# Side-chain choices for a minibinder against a HAD-IA family hydrolase

This site on a HAD-IA family hydrolase from Bacillota mixes exposed hydrocarbon side chains with acidic groups and polar loops. A binder has to cover the nonpolar surface without leaving nearby charges and backbone groups stripped of water and short of partners. All structures and effects described here come from computation, not from experiment.

Target sequence: MKYKLVIFDLDGTLLNTLDDLVDSTNYALSKNHLPTRTLNEICSFVGNGIRKLIERSLPEGSSDTVVNQVHLDFTDYYIDHCNDKTTAYPGIVELLEKLKKLGVHSAVVSNKADDAVKQLCNLYFSNVIDFALGHKVGVPCKPEPDSVFMVLDEFSCEKSEAVFVGDSDIDIQTARNSGMDCICVSWGFREAEFLKKKGATTIISSPDELIGYLV

Starting binder: MTRTERWRELIRLIREVIEGASPEDIEEVMRLFLDFFGGSSSEELYQEIKERLEALKAENEEEAAQ

Each round makes one or more swaps in the binder and is compared with the running best, initially the starting design.

## R15K

Binder R15, in helix 1, forms salt bridges with target D73 and D76, close to the like charge of target K31. Lysine is expected to make little difference, so arginine stays. K15 keeps only the D76 bridge, which suggests that the second is dispensable.

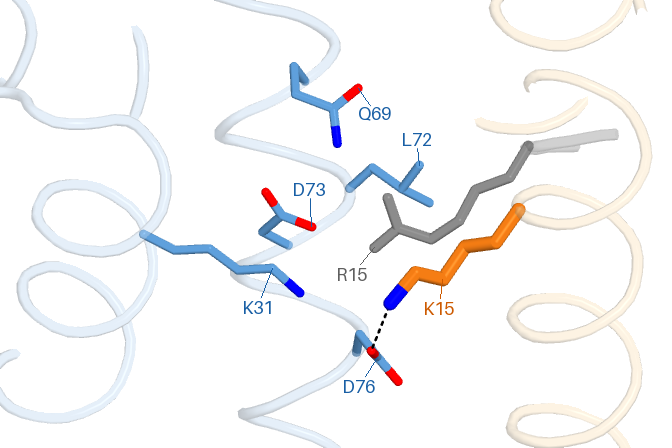
R15K near target K31, D73 and D76, with the old side chain gray, the new one orange and target residues blue. These views use one predicted model apiece and draw its polar contacts as dashes; the text counts only contacts that most of the models share.

## M30G/F37S

In binder helix 2, M30 rests against target N68 and F37 against target T75. The pair is expected to hurt and is dropped. The variant cannot be placed reliably. Removing two large nonpolar side chains probably costs packing, though their shares are unknown.

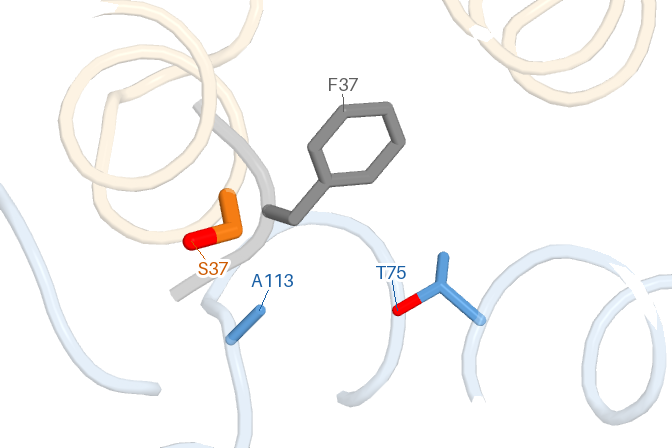
F37S with target T75 and A113.

## W7D/F33V

Binder W7 covers target I79, while F33 meets target H71, L72 and T75. Together the swaps are expected to hurt badly. No dependable bound model emerges; lost aromatic surface and a new carboxylate facing an acidic helix are both plausible causes.

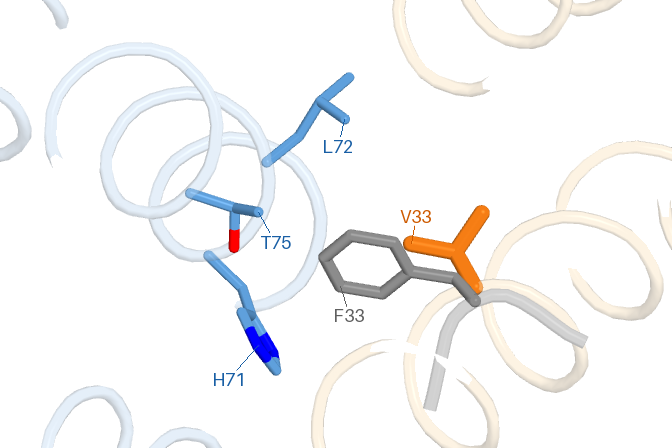
F33V with target H71, L72 and T75.

## I11A

From binder helix 1, I11 presses against target T75 and D76. This swap alone is expected to hurt greatly. The binder's position becomes uncertain, presumably because a methyl group cannot fill the space that isoleucine occupies.

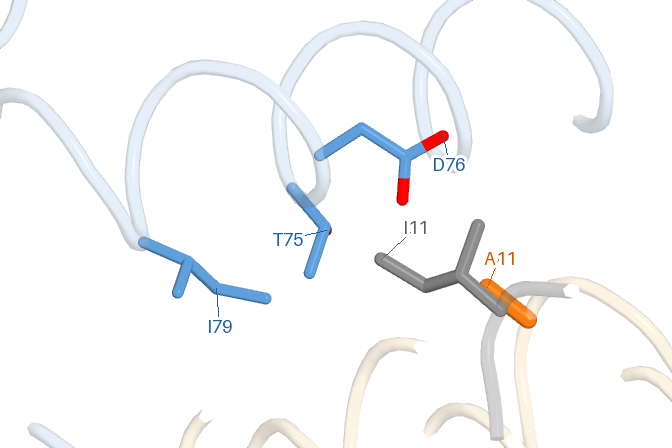
I11A beside target T75, D76 and I79.

## R3D/R8L

Both arginines sit in binder helix 1. R3 forms a salt bridge with target D115 and a hydrogen bond with target Q119, and R8 pairs with target D80. Replacing both is expected to hurt severely. No trustworthy pose results, but neither new residue can form those bridges, and D3 may repel target D115.

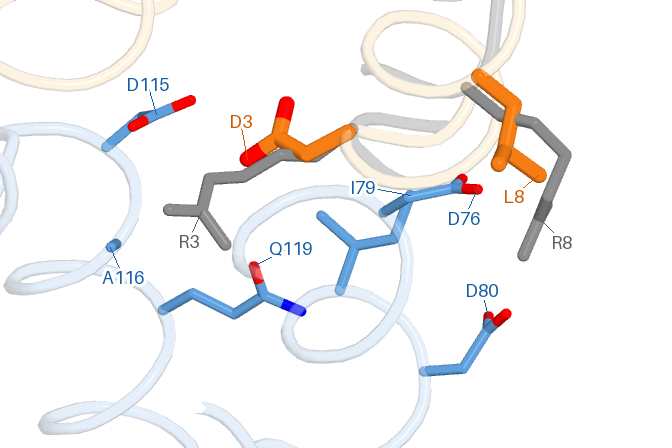
R3D/R8L laid onto the earlier design's pose, with target D80, D115 and Q119.

## M30Q

Binder M30, which lies against target N68, now changes alone. Glutamine is expected to hurt a great deal, and it leaves the binding geometry unresolved. The two side chains have similar reach, so the polar amide may be a poor substitute for a nonpolar thioether.

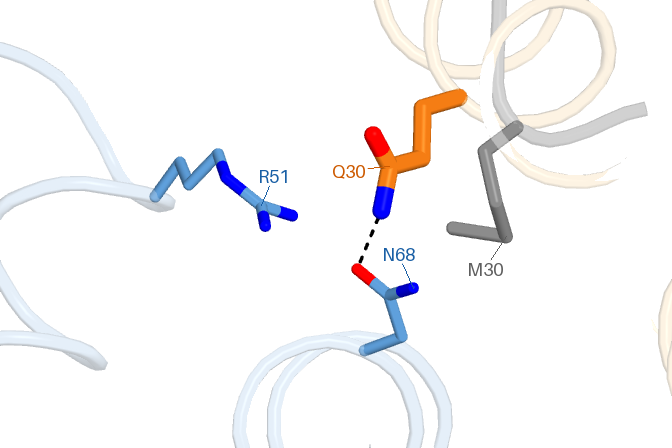
M30Q with target R51 and N68.

## F33P/D35E

In binder helix 2, F33 contacts target H71, L72 and T75, while D35 only grazes target V137. The expected effect is about neutral, and the running best stands.

Neither new residue holds a steady contact, and the binder shifts. Its L34, F37 and S41 lose their contacts with target R51, T75 and D115, respectively. Meanwhile R15 gains a hydrogen bond to the target L72 backbone and M30 reaches target H71. These gains may offset the losses, although proline usually disrupts helices.

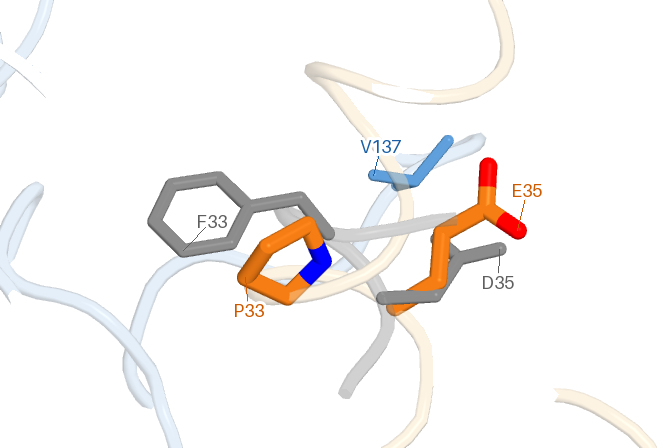
F33P/D35E near target V137, with the old binder laid onto the new pose.

## I26K/S41A

I26 in binder helix 2 brushes target N68, and loop residue S41 hydrogen-bonds to target D115. The swaps are expected neither to help nor to hurt appreciably, and are not kept. K26 finds no lasting partner, A41 rests on target D115, and binder L34 leaves target R51. The serine's hydrogen bond appears to matter little.

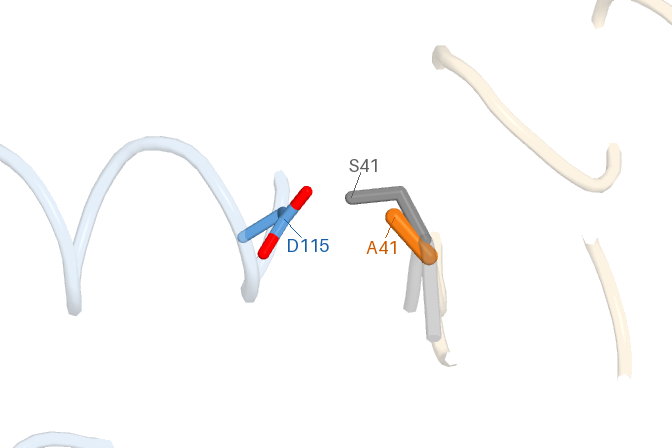
S41A beside target D115.

## I11L/F33L

Binder I11 touches target T75 and D76, and F33 touches target H71, L72 and T75. Leucine at both positions is expected to hurt. The complex cannot be modelled with confidence. Since both positions stay hydrophobic, side-chain shape is a likely cause.

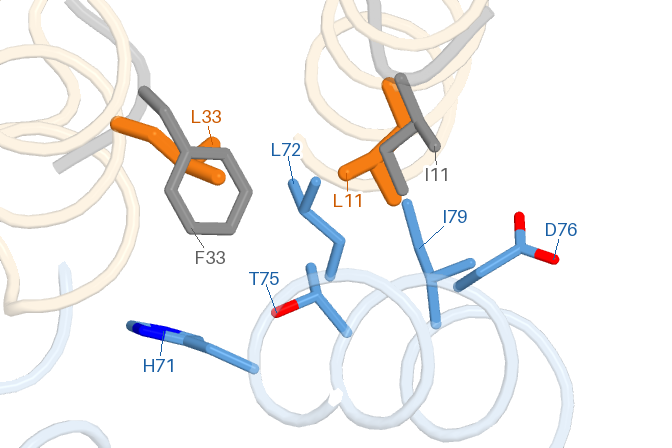
I11L/F33L with target H71, L72, T75 and D76.

## M30L

Leucine replaces binder M30, the neighbor of target N68. The swap is expected to hurt sharply, and no reliable pose is found. Taken with M30Q, this suggests that the position needs both methionine's nonpolar character and its flexible, unbranched shape.

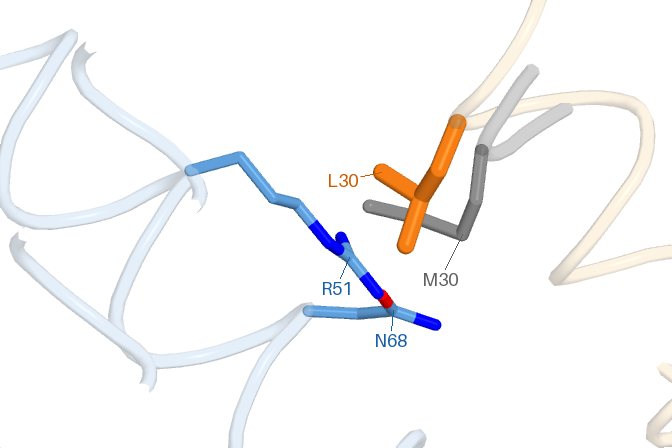
M30L with target R51 and N68.

## R6V/G39M

R6 in binder helix 1 has no stable target contact, while loop residue G39 skims target A113, D114, D115, H135 and V137. The combination is expected to hurt heavily. With the placement uncertain, contacts offer no explanation; valine might weaken the helix, or methionine might fit the loop poorly.

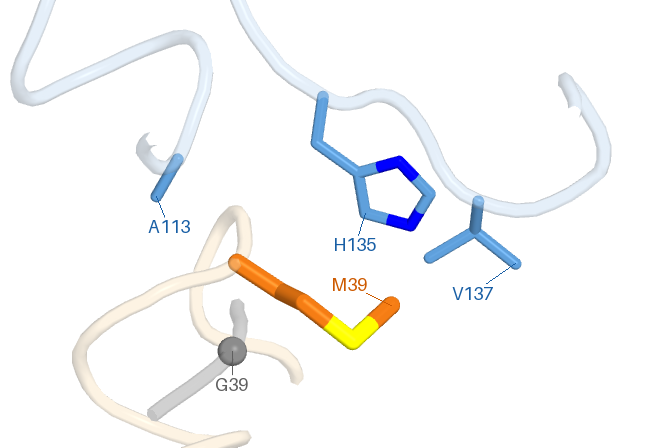
G39M near target A113, H135 and V137.

## G38E

G38, at the end of binder helix 2, makes only glancing contact with target A113 and H135. Glutamate is expected to help, and this variant becomes the running best. E38 lies against target I50 and hydrogen-bonds to the backbone of target I50 and R51. Backbone NH groups at the start of a helix lack their usual partners, so they probably suit a carboxylate well.

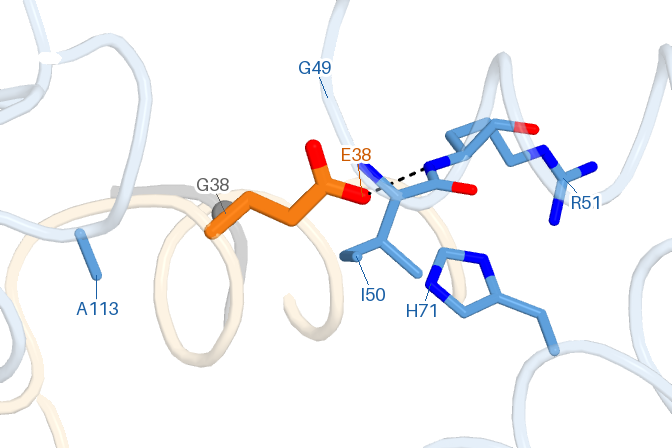
G38E with target G49, I50, R51 and A113.

## R3F/G39E

In the running best, R3 contacts target A116 and forms a salt bridge with target D115, while G39 lightly touches target A113 to D115, H135 and V137. These swaps are expected to hurt greatly and are discarded. F3 still touches target D115 but cannot pair with its charge, and E39 makes only faint contacts. The lost bridge, the added acid near target aspartates, or both may be responsible.

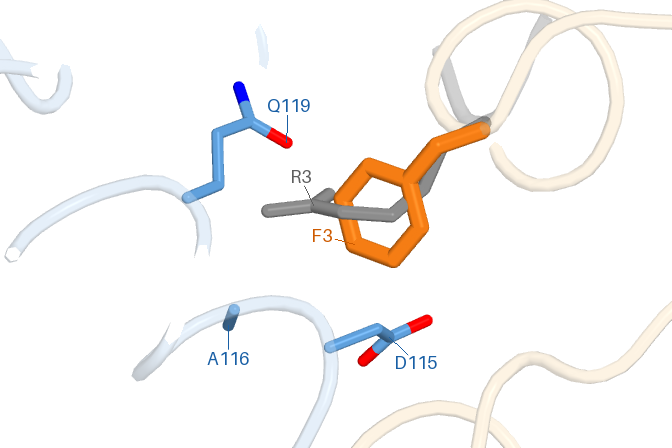
R3F with target D115, A116 and Q119.

## W7I/G39Y

Binder W7 lies over target I79, and G39 sits loosely by target H135 and its surroundings. The pair is expected to help and joins G38E in the running best.

I7 retains target I79, and Y39 settles against target H135. Binder I11 gains target L72 and M30 gains target H71 and L72, while R3 loses target A116 and F33 loses target H71. The benefit could come from the loop contact or the rearranged helix packing, and neither swap can be credited alone.

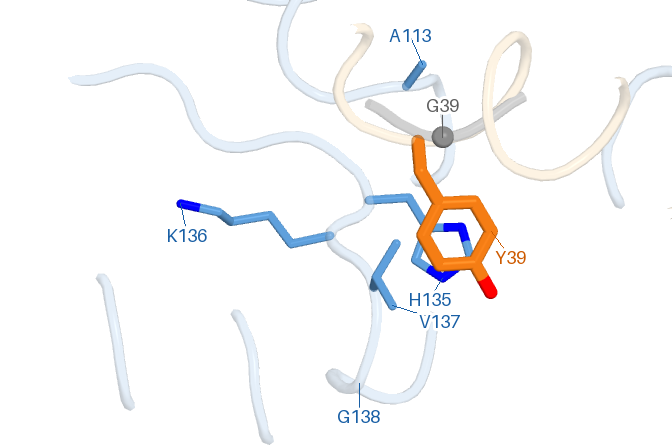
G39Y near target A113, H135 and V137.

## I14E

I14 in binder helix 1 leans on target L72. An acid here is expected to hurt badly, so isoleucine remains. E14 still reaches target L72, and binder Y39 adds a contact with target N111. The likely penalty is the cost of drawing a charge out of water to lie against leucine.

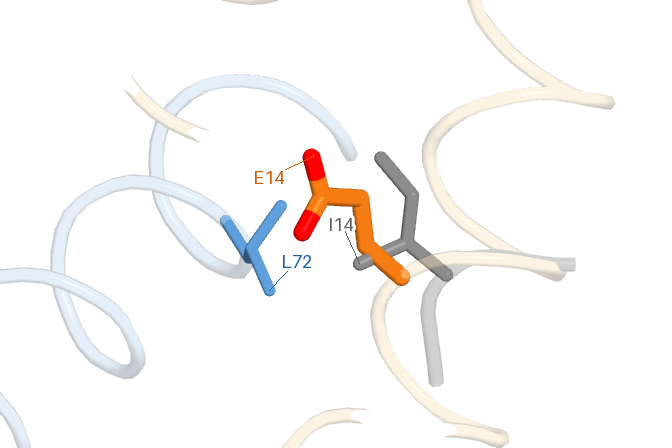
I14E beside target L72.

## L34E/Y39Q

L34 in binder helix 2 contacts target R51, and Y39 contacts target H135. Changing both is expected to help, and the swaps are carried forward. E34 and Q39 keep the same partners, so the contacts do not explain the gain. Glutamate may complement the arginine's charge, although no salt bridge is modelled and Q39 could also contribute.

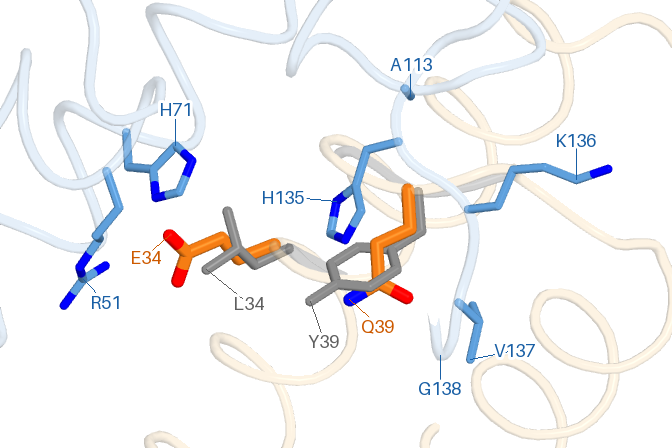
L34E/Y39Q with target R51, H135 and V137.

## I11L/E38F

Binder I11 now touches target L72, T75 and D76, while E38 shares a backbone-to-backbone hydrogen bond with target A113. The two swaps are expected to hurt severely and are not kept.

L11 has the same partners, and F38 keeps the backbone bond while meeting target G49 and N111. Binder E34 and R15 gain hydrogen bonds to the target backbone, but F33 loses target L72. The added contacts do not account for the outcome; leucine's shape or the loss of the carboxylate may outweigh them.

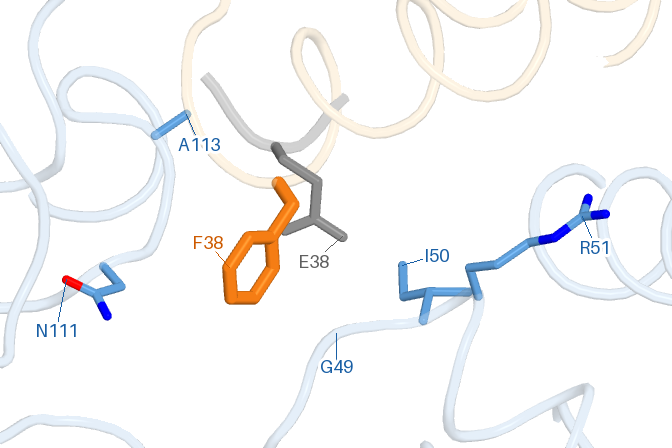
E38F with target G49, N111 and A113.

## What the target wants from a binder

The best design overall carries W7I/L34E/G38E/G39Q and is predicted to bind far better than the start, with a confidently modelled interface.

Final binder: MTRTERIRELIRLIREVIEGASPEDIEEVMRLFEDFFEQSSSEELYQEIKERLEALKAENEEEAAQ

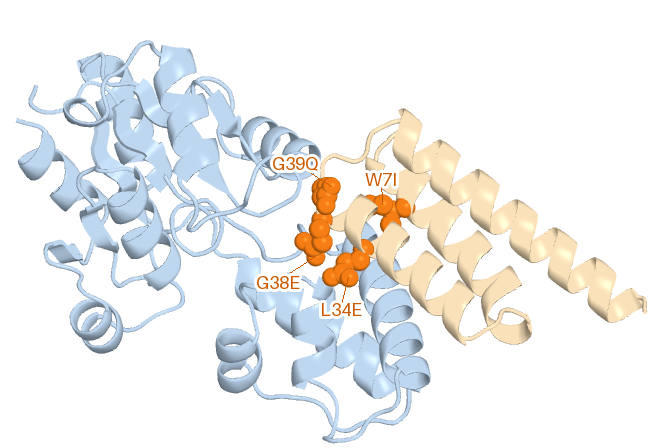
The final complex, with the target pale blue, the binder pale orange and side chains that differ from the start as orange spheres.

The predictions favor closely fitted nonpolar side chains along the target helix from N68 to I79. Single swaps support isoleucine at binder positions 11 and 14 and methionine at 30. Binder I7, F33 and F37 complete this surface, though their evidence comes from paired swaps, and a shifted pose tolerates the loss of F33.

Around that core, they favor positive binder residues facing target aspartates: R3 with D115, R8 with D80, and arginine or lysine at 15 with D76. Glutamate at binder position 38 is the only gain isolated by a single swap, although its hydrogen bonds to target I50 and R51 do not persist in the final model. Binder E34 by target R51 and Q39 by target H135 are favored as a pair.

The predictions argue against shrinking binder I11, putting an acid at 14, or removing R3 and R8 together. Even conservative swaps deserve caution, since every variant with leucine at 11 or 30 is expected to bind less well.